Side-chain variation in a minibinder against a Thalassolituus SH3b domain-containing protein

The target was an SH3b domain-containing protein from Thalassolituus: MPVVAFSQHLKATIVAVLLNTLVLLWTSTAQAEIEYVRLHKGPGAAYPIVFEVSSDHVMDPIAVRGDWLLLSDGRKQGWLPLSELHLVKSVSVAQMWQLRNDARPSDWRLELNWNSESALGFGAVIPLHDQDLFGRYTVSDHGAFGWSIGEVGLTRQIGSILNFQVLGSAALGVGSEYGGSNHWNSDTDEIVPLALVSAEVVWAAERYLDVALRVGTNISLDSDMVNHSSVSLAWKLRL

The starting minibinder had the sequence: SLLKKFIFFAVIFYLLAYFRGGADAAAFVLAGFLIVFYLNYDDFFNDDAYKKHKKYQEYKKRQEKKEKQ

This is the structural model for those sequences.
Amino acid sequence: MPVVAFSQHLKATIVAVLLNTLVLLWTSTAQAEIEYVRLHKGPGAAYPIVFEVSSDHVMDPIAVRGDWLLLSDGRKQGWLPLSELHLVKSVSVAQMWQLRNDARPSDWRLELNWNSESALGFGAVIPLHDQDLFGRYTVSDHGAFGWSIGEVGLTRQIGSILNFQVLGSAALGVGSEYGGSNHWNSDTDEIVPLALVSAEVVWAAERYLDVALRVGTNISLDSDMVNHSSVSLAWKLRL
Amino acid sequence: SLLKKFIFFAVIFYLLAYFRGGADAAAFVLAGFLIVFYLNYDDFFNDDAYKKHKKYQEYKKRQEKKEKQ
């Protein structure tokens, strides 16, 4: 690897990381400047605002209906949309995430991810009763050659702490390669049956977006082929 | 190519995140894309995998010509 090309890559990457960090810090600071919270008479935007209280005011969540949270300080009650829950400082991000999960059993999520095998993945997550159903397509395409994985599986929460959630997943899938990519087999286009397992830590970064770090393994069901492990960074957008 | 697919889906997902969750959601998506760019710069810009594959295909063509002679 030429030394000059590596140095230019490093400089550009450092600048990109610094700019992105500044954007994140800027957005966090802007959120911290909101001081008042408006509570509604009922669980809907059509209900009139009945109270306006300071964001520092201590209130406890006592009920959830749809996308609305009933807050009380023992004397007054009012409904707040979950999208504004970050304005209530007495409720932590972890509590907000947990209330969101308890109140929203039907959130579909879109996923985009990137993994350590230089592959792009996208998919959908459909909530079921106790677990999530997901479909995912992962591709490493270089034009004349490449490989891909299609998978369908189930995800279950193993545990949680604060605003982090630990998930375990199991899936079945099919791998495909072309152009002599040599991902599973070197010389021909192949269809490879796969079993896939993974674990991930999901960070509730904000109301509609989760960021996850996933470690996974795809296991070829054909014993003559190579198994692959990967680390993935994923974004999940709640619809 | 890999870069083309990455940019295409990254832009779409950024816009979906922006319209659903505003600048905050979009900022987290952008942050992640820059991290991916950093970790995979060689695949995106140096074309190492493409060059290796091209060399292999040229070698295979030469072997096929030898077999026909």

All structures and outcomes below were computed, and none was confirmed by experiment.

1. The first variant changed binder phenylalanine 9 to tyrosine, aspartate 24 to alanine and phenylalanine 44 to histidine. The original residues lay against target Leu120, Gln31 and Trp114, respectively. Predicted binding was weaker, so the starting design remained the current lead. No reliable pose emerged, but both aromatic replacements may have been too polar for their hydrophobic partners.

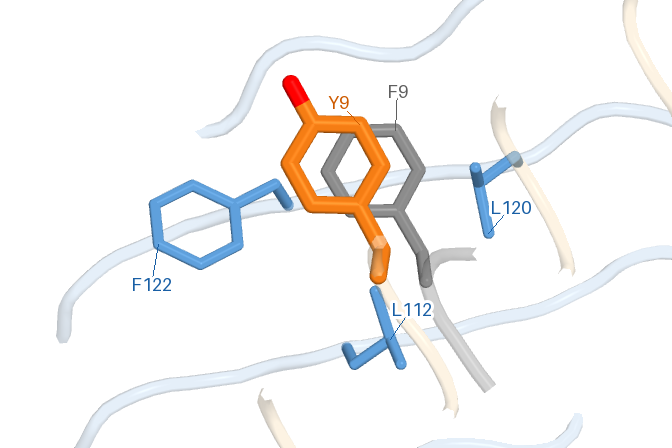
Phenylalanine 9 (gray) to tyrosine (orange), with target Leu112, Leu120 and Phe122 in blue. In every panel, a dashed line is a polar contact in that particular model; a bond that most other predictions lack is treated as absent in the text.

2. Valine 29 to methionine was combined with tyrosine 41 to asparagine and aspartate 42 to phenylalanine. Val29 had contacted target Leu209, while the others grazed His9. The variant scored below the current lead, and its placement was too uncertain to suggest why.

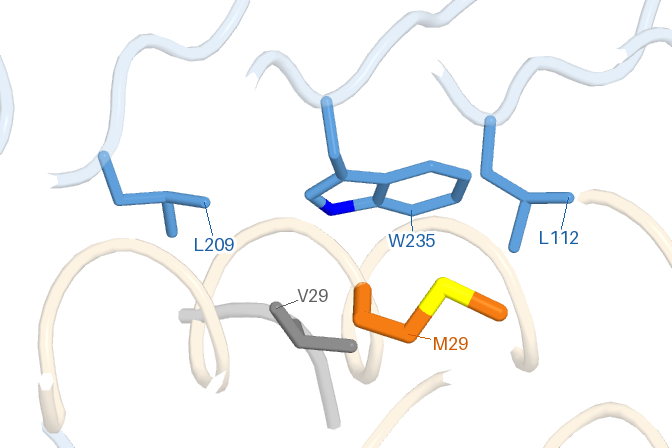
Valine 29 to methionine, overlaid on the earlier pose, with target Leu112, Leu209 and Trp235.

3. Next came aspartate 24 to arginine, phenylalanine 28 to isoleucine and lysine 55 to arginine. Asp24 had touched target Gln31, Phe28 a patch including Trp203, Glu206 and Leu209, and Lys55 nothing consistently. The set was predicted to be beneficial and was carried forward. Arg24 formed a salt bridge with target Glu206, and Ile28 retained Glu206 and Leu209. Charge complementarity plausibly helped, although no mutation was tested alone.

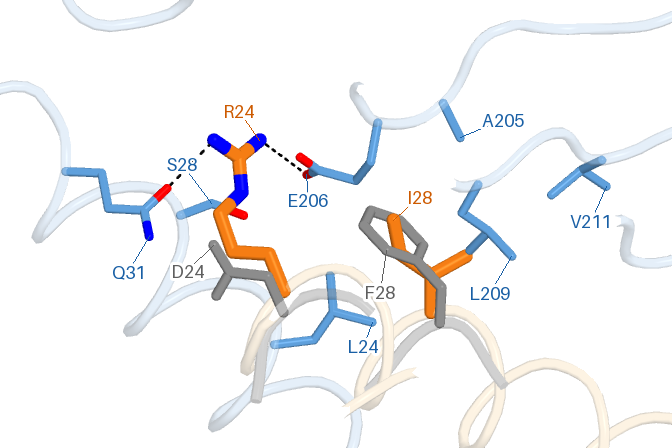
Phenylalanine 28 to isoleucine and aspartate 24 to arginine, with target Gln31, Glu206 and Leu209.

4. Phenylalanine 13 to valine accompanied phenylalanine 33 to tryptophan and histidine 53 to tryptophan. Both phenylalanines had met target Leu112 and Trp235, and His53 had met Phe145. This variant was expected to be a weaker binder. In a shifted pose, both new tryptophans found contacts, but Val13 missed target Leu110, Glu111 and Leu237, which Phe13 had reached. Valine was probably too small for this surface.

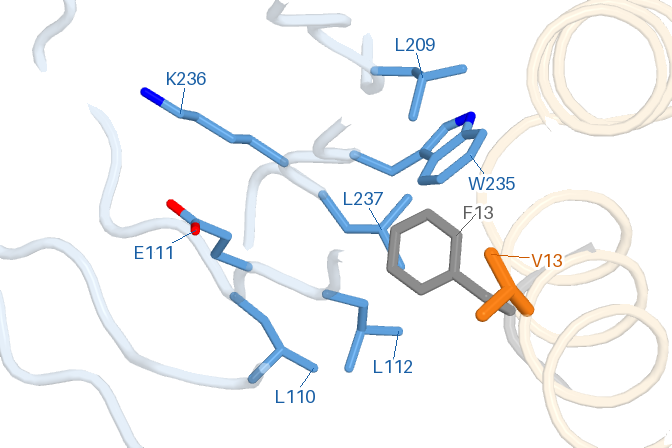
Phenylalanine 13 to valine, with target Leu110, Leu112, Trp235 and Leu237.

5. The mutations were arginine 24 to tyrosine, phenylalanine 33 to alanine and tyrosine 41 to leucine. Arg24 had paired with target Glu206, Phe33 had covered Leu112 and Trp235, and Tyr41 had lacked a stable partner. The set was predicted to be neutral and was not retained. Tyr24 lay against target Leu25 and Glu206, and Leu41 reached Leu10, perhaps offsetting the lost salt bridge and phenyl ring.

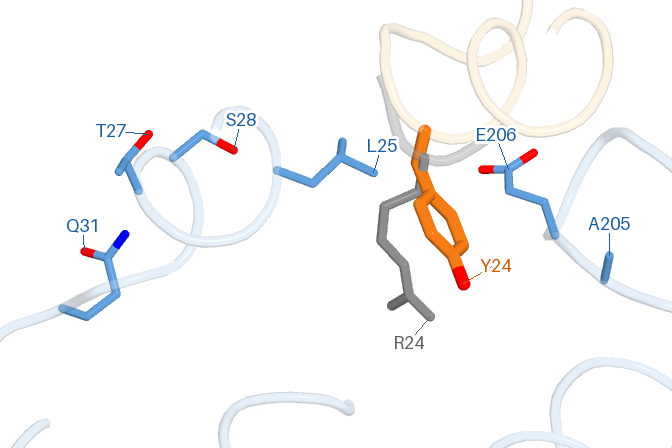
Arginine 24 to tyrosine, with target Leu25, Ala205 and Glu206.

6. This variant combined arginine 20 to methionine, glycine 32 to leucine and asparagine 40 to glutamate. Arg20 had rested on target Tyr208 and Leu237 and hydrogen-bonded to the backbone of Arg238 and Leu239. Gly32 had skimmed target Trp235, and Asn40 had contacted Trp114. Predicted binding was far weaker, with no dependable pose. Methionine cannot donate arginine's side-chain hydrogen bonds, which may have contributed.

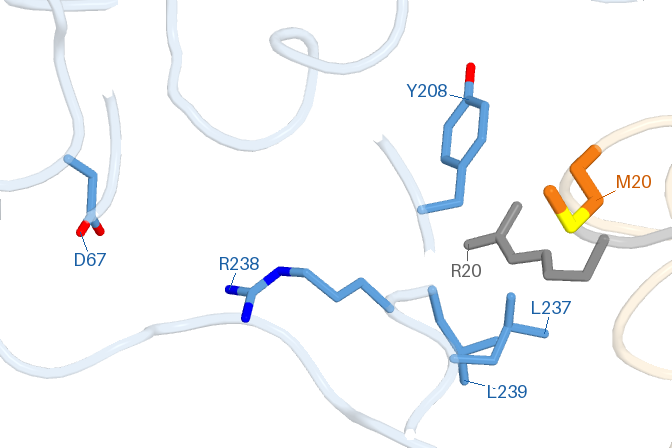
Arginine 20 to methionine, with target Tyr208, Leu237, Arg238 and Leu239.

7. Valine 29 to methionine returned, alongside asparagine 40 to methionine and alanine 49 to glutamine. Val29 had touched target Leu209, Asn40 had touched Trp114, and Ala49 both His142 and Phe145. The variant scored above the current lead and replaced it. As the pose moved, Met29 met target Trp235, Met40 spanned Trp114 and Ser118, and Gln49 had no lasting contact. Flexible nonpolar chains may have suited the indole rings, although variant 2 showed that Met29 did not guarantee a gain.

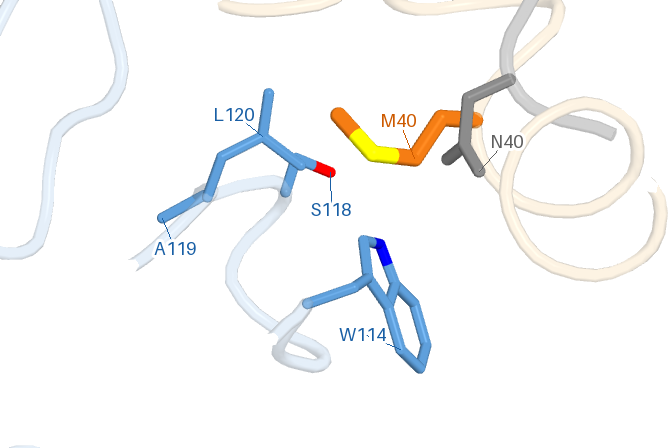
Asparagine 40 to methionine, with target Trp114, Ser118 and Leu120.

8. Tyrosine 14 to methionine was joined by phenylalanine 37 to valine and methionine 40 to tyrosine. Tyr14 had lacked a regular partner, Phe37 had contacted target Ile14, and Met40 had contacted Trp114 and Ser118. The combination was predicted to be deleterious. The binder shifted, with Tyr40 against target Trp114 and Ser116 and neither Met14 nor Val37 engaged. Lost packing at position 37 or a rigid ring at 40 could have been responsible.

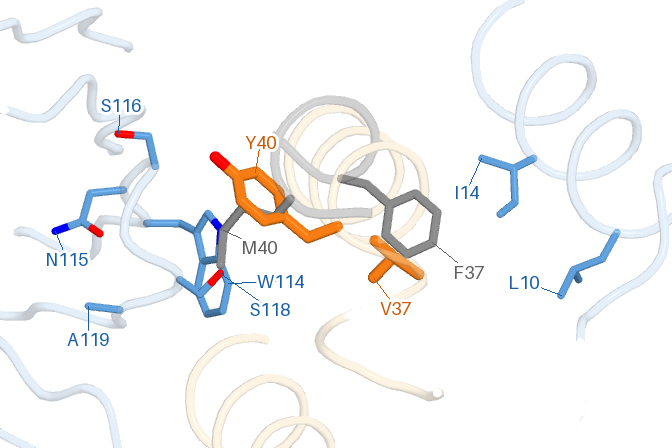
Methionine 40 to tyrosine and phenylalanine 37 to valine, with target Ile14, Trp114, Ser116 and Ser118.

9. Leucine 2 to phenylalanine came with arginine 20 to glutamate and glutamine 63 to histidine. Leu2 had touched target Leu120, Arg20 had held the target's C-terminal backbone, and Gln63 had brushed Glu190. The variant scored far below the current lead and could not be placed reliably. As in variant 6, losing the hydrogen-bond donor at position 20 was a plausible cause.

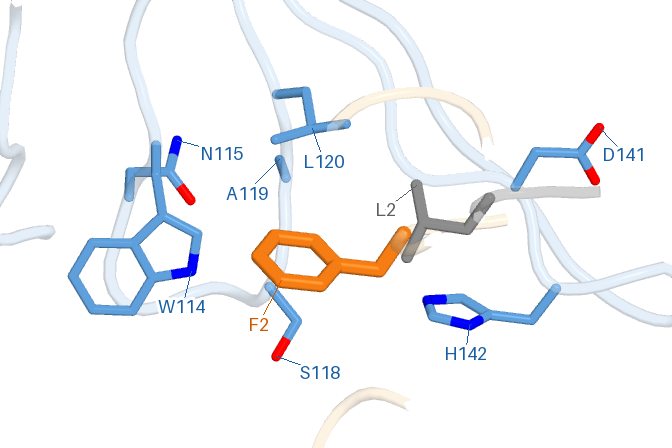
Leucine 2 to phenylalanine, overlaid on the earlier pose, with target Trp114, Leu120 and Asp141.

10. The next mutations were methionine 29 to phenylalanine, methionine 40 to asparagine and aspartate 47 to proline. Met29 had lain on target Trp235 and Met40 on Trp114 and Ser118, while loop residue Asp47 had made no persistent contact. Expected to be a stronger binder, this variant became the current lead. Phe29 reached target Leu112 as well as Trp235, Asn40 kept Trp114, and Pro47 stayed unengaged. Binder Leu2 and Phe6 also regained target Trp114. Broader aromatic packing or a stiffer loop may have helped.

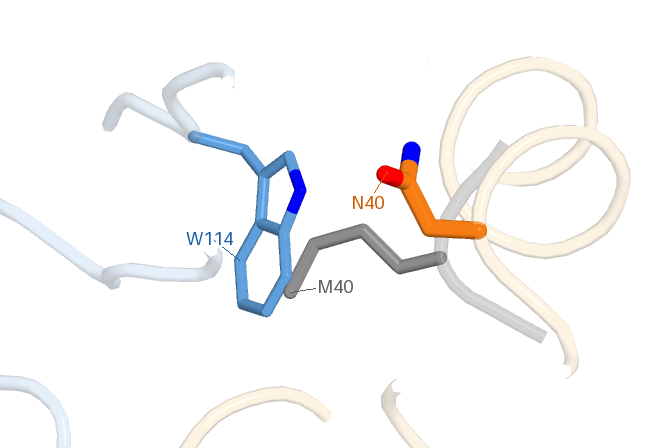
Methionine 40 to asparagine beside target Trp114, with the old binder overlaid on the new pose.

11. Asparagine 40 to isoleucine and phenylalanine 44 to isoleucine altered two neighbours of target Trp114, while lysine 54 to arginine altered a residue skirting Val226 to His228. Predicted binding weakened. Ile40 and Arg54 kept their predecessors' contacts, but Ile44 lost target Trp114, suggesting that position 44 needed the reach of a ring.

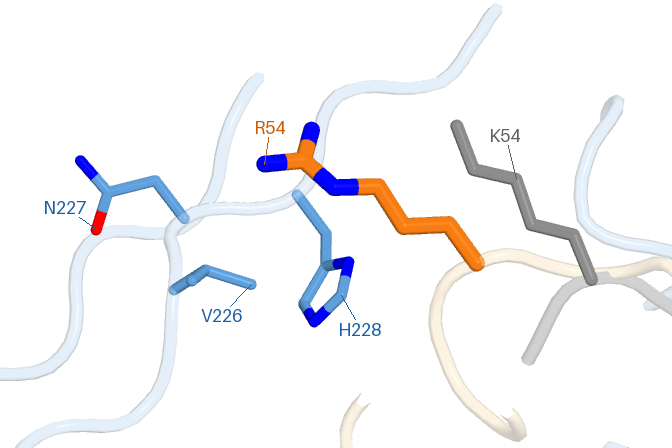
Lysine 54 to arginine, with target Val226, Asn227 and His228.

12. Phenylalanine 13 to aspartate was tested with aspartate 43 to tyrosine and arginine 55 to asparagine. Phe13 had occupied the hydrophobic patch around target Trp235, and Asp43 had touched Ser118. Arg55 by now formed salt bridges with target Glu117 and Glu177 and lay against Trp147 and His228. The set was predicted to be strongly deleterious and gave no credible pose. Placing a charge on a nonpolar surface and removing salt bridges were both likely costs.

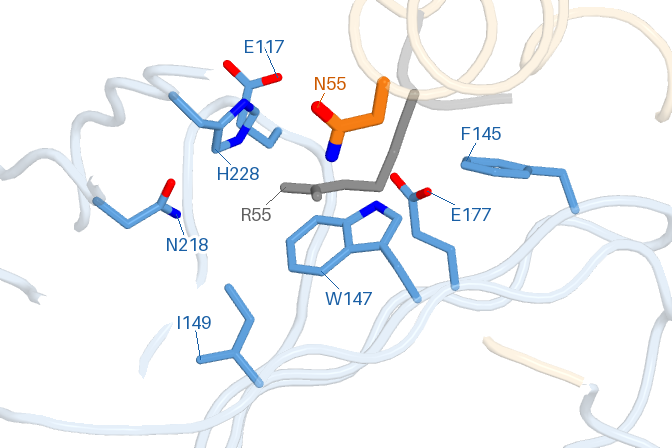
Arginine 55 to asparagine, with target Glu117, Trp147, Glu177 and His228.

13. This variant carried phenylalanine 6 to methionine, histidine 53 to phenylalanine and tyrosine 59 to histidine. Phe6 had contacted target Trp114 and Leu120, and His53 had contacted Ser118. Tyr59 had nestled against target Phe145 and Glu177 to Gly179, hydrogen-bonding to the Gly179 backbone. A much weaker binder was expected. Met6 kept its partners, but Phe53 and His59 disengaged, the pose shifted and binder Arg55 lost its salt bridges. Tyr59 may therefore have helped anchor the fourth helix.

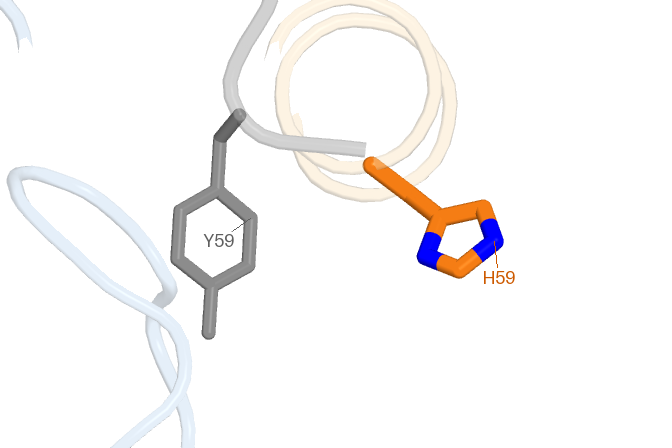
Tyrosine 59 to histidine, with the old binder overlaid on the new pose.

14. Lysine 5 to isoleucine and phenylalanine 9 to serine accompanied glycine 32 to leucine. Lys5 had paired with target Asp141, Phe9 had covered Leu120 and Phe122, and Gly32 had grazed Leu233 and Trp235. The variant scored level with the current lead, which was kept. Ile5 lost the salt bridge and Ser9 retained only target Phe122, but Leu32 settled against Val211 and Trp235, possibly compensating. Leu32 alone was thus unlikely to explain variant 6.

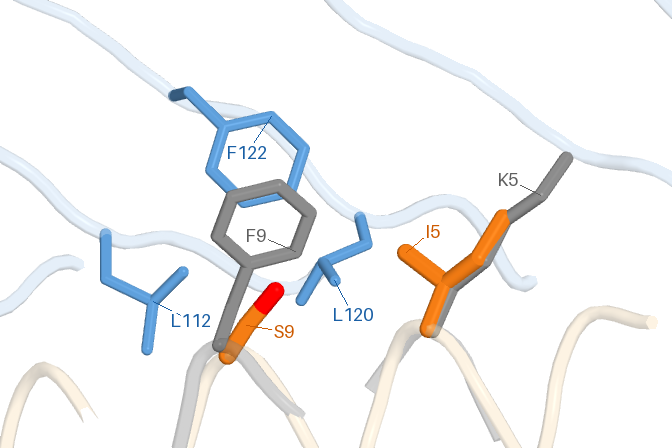
Phenylalanine 9 to serine and lysine 5 to isoleucine near target Leu112, Leu120 and Phe122, with the old binder overlaid on the new pose.

15. Lysine 5 to arginine was combined with leucine 16 to valine and arginine 62 to lysine. Lys5 had paired with target Asp141, and Leu16 had brushed Leu110 and Leu237. Arg62 had formed a salt bridge with target Glu177 and touched Met225. Predicted binding was far weaker. Arg5 kept its salt bridge and Val16 met target Leu237, but in the altered pose Lys62 disengaged and binder Tyr50 and Arg55 lost contacts. Position 62 may have required arginine's reach as well as its charge.

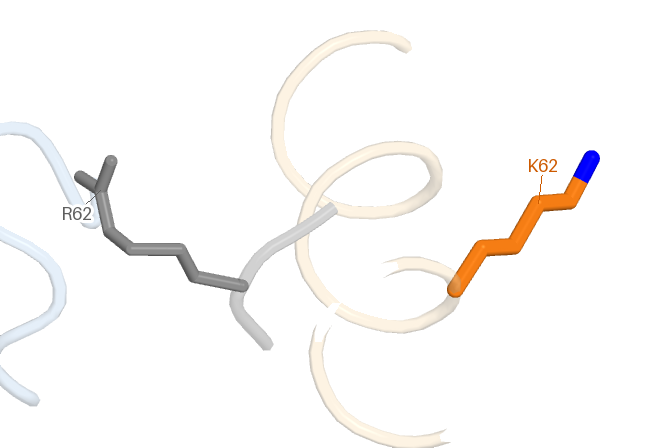
Arginine 62 to lysine, with the old binder overlaid on the new pose.

Variant 10 was the best design overall and scored far above the start, from which it differed by Arg24, Ile28, Phe29, Pro47, Gln49 and Arg55. Its sequence was: SLLKKFIFFAVIFYLLAYFRGGARAAAIFLAGFLIVFYLNYDDFFNPDQYKKHKRYQEYKKRQEKKEKQ

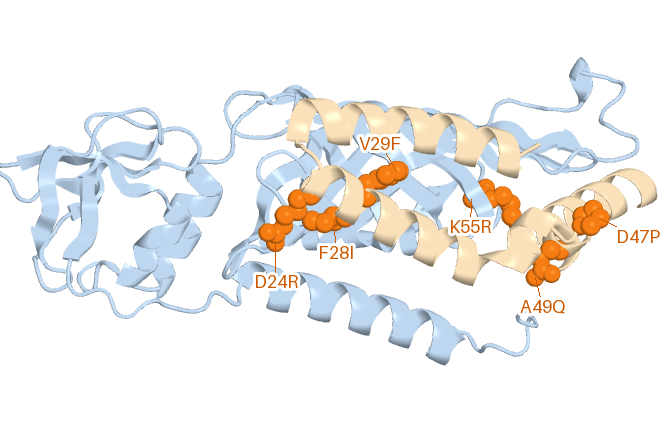
The final complex, with the target pale blue, the binder pale orange and side chains differing from the start as orange spheres.

Although grouped mutations left individual contributions uncertain, the predictions favored large nonpolar side chains across the target's strands: binder Phe13 and Phe29 on target Leu112 and Trp235, Phe6 and Phe44 on Trp114, and Ile28 on Leu209. Around this core they favored binder Arg20 at the target's C-terminal backbone, Arg24 at Glu206, Arg55 at Glu117 and Glu177, Arg62 at Glu177, and Tyr59 at Phe145 and Gly179. Binder positions 5, 9, 24 and 33 appeared replaceable when packing was gained elsewhere, and position 40 accepted asparagine or methionine. The predictions disfavored variants that made position 13 small or charged, or that replaced Arg20, Phe44, Arg55, Tyr59 or Arg62, even when the charge at 62 was preserved.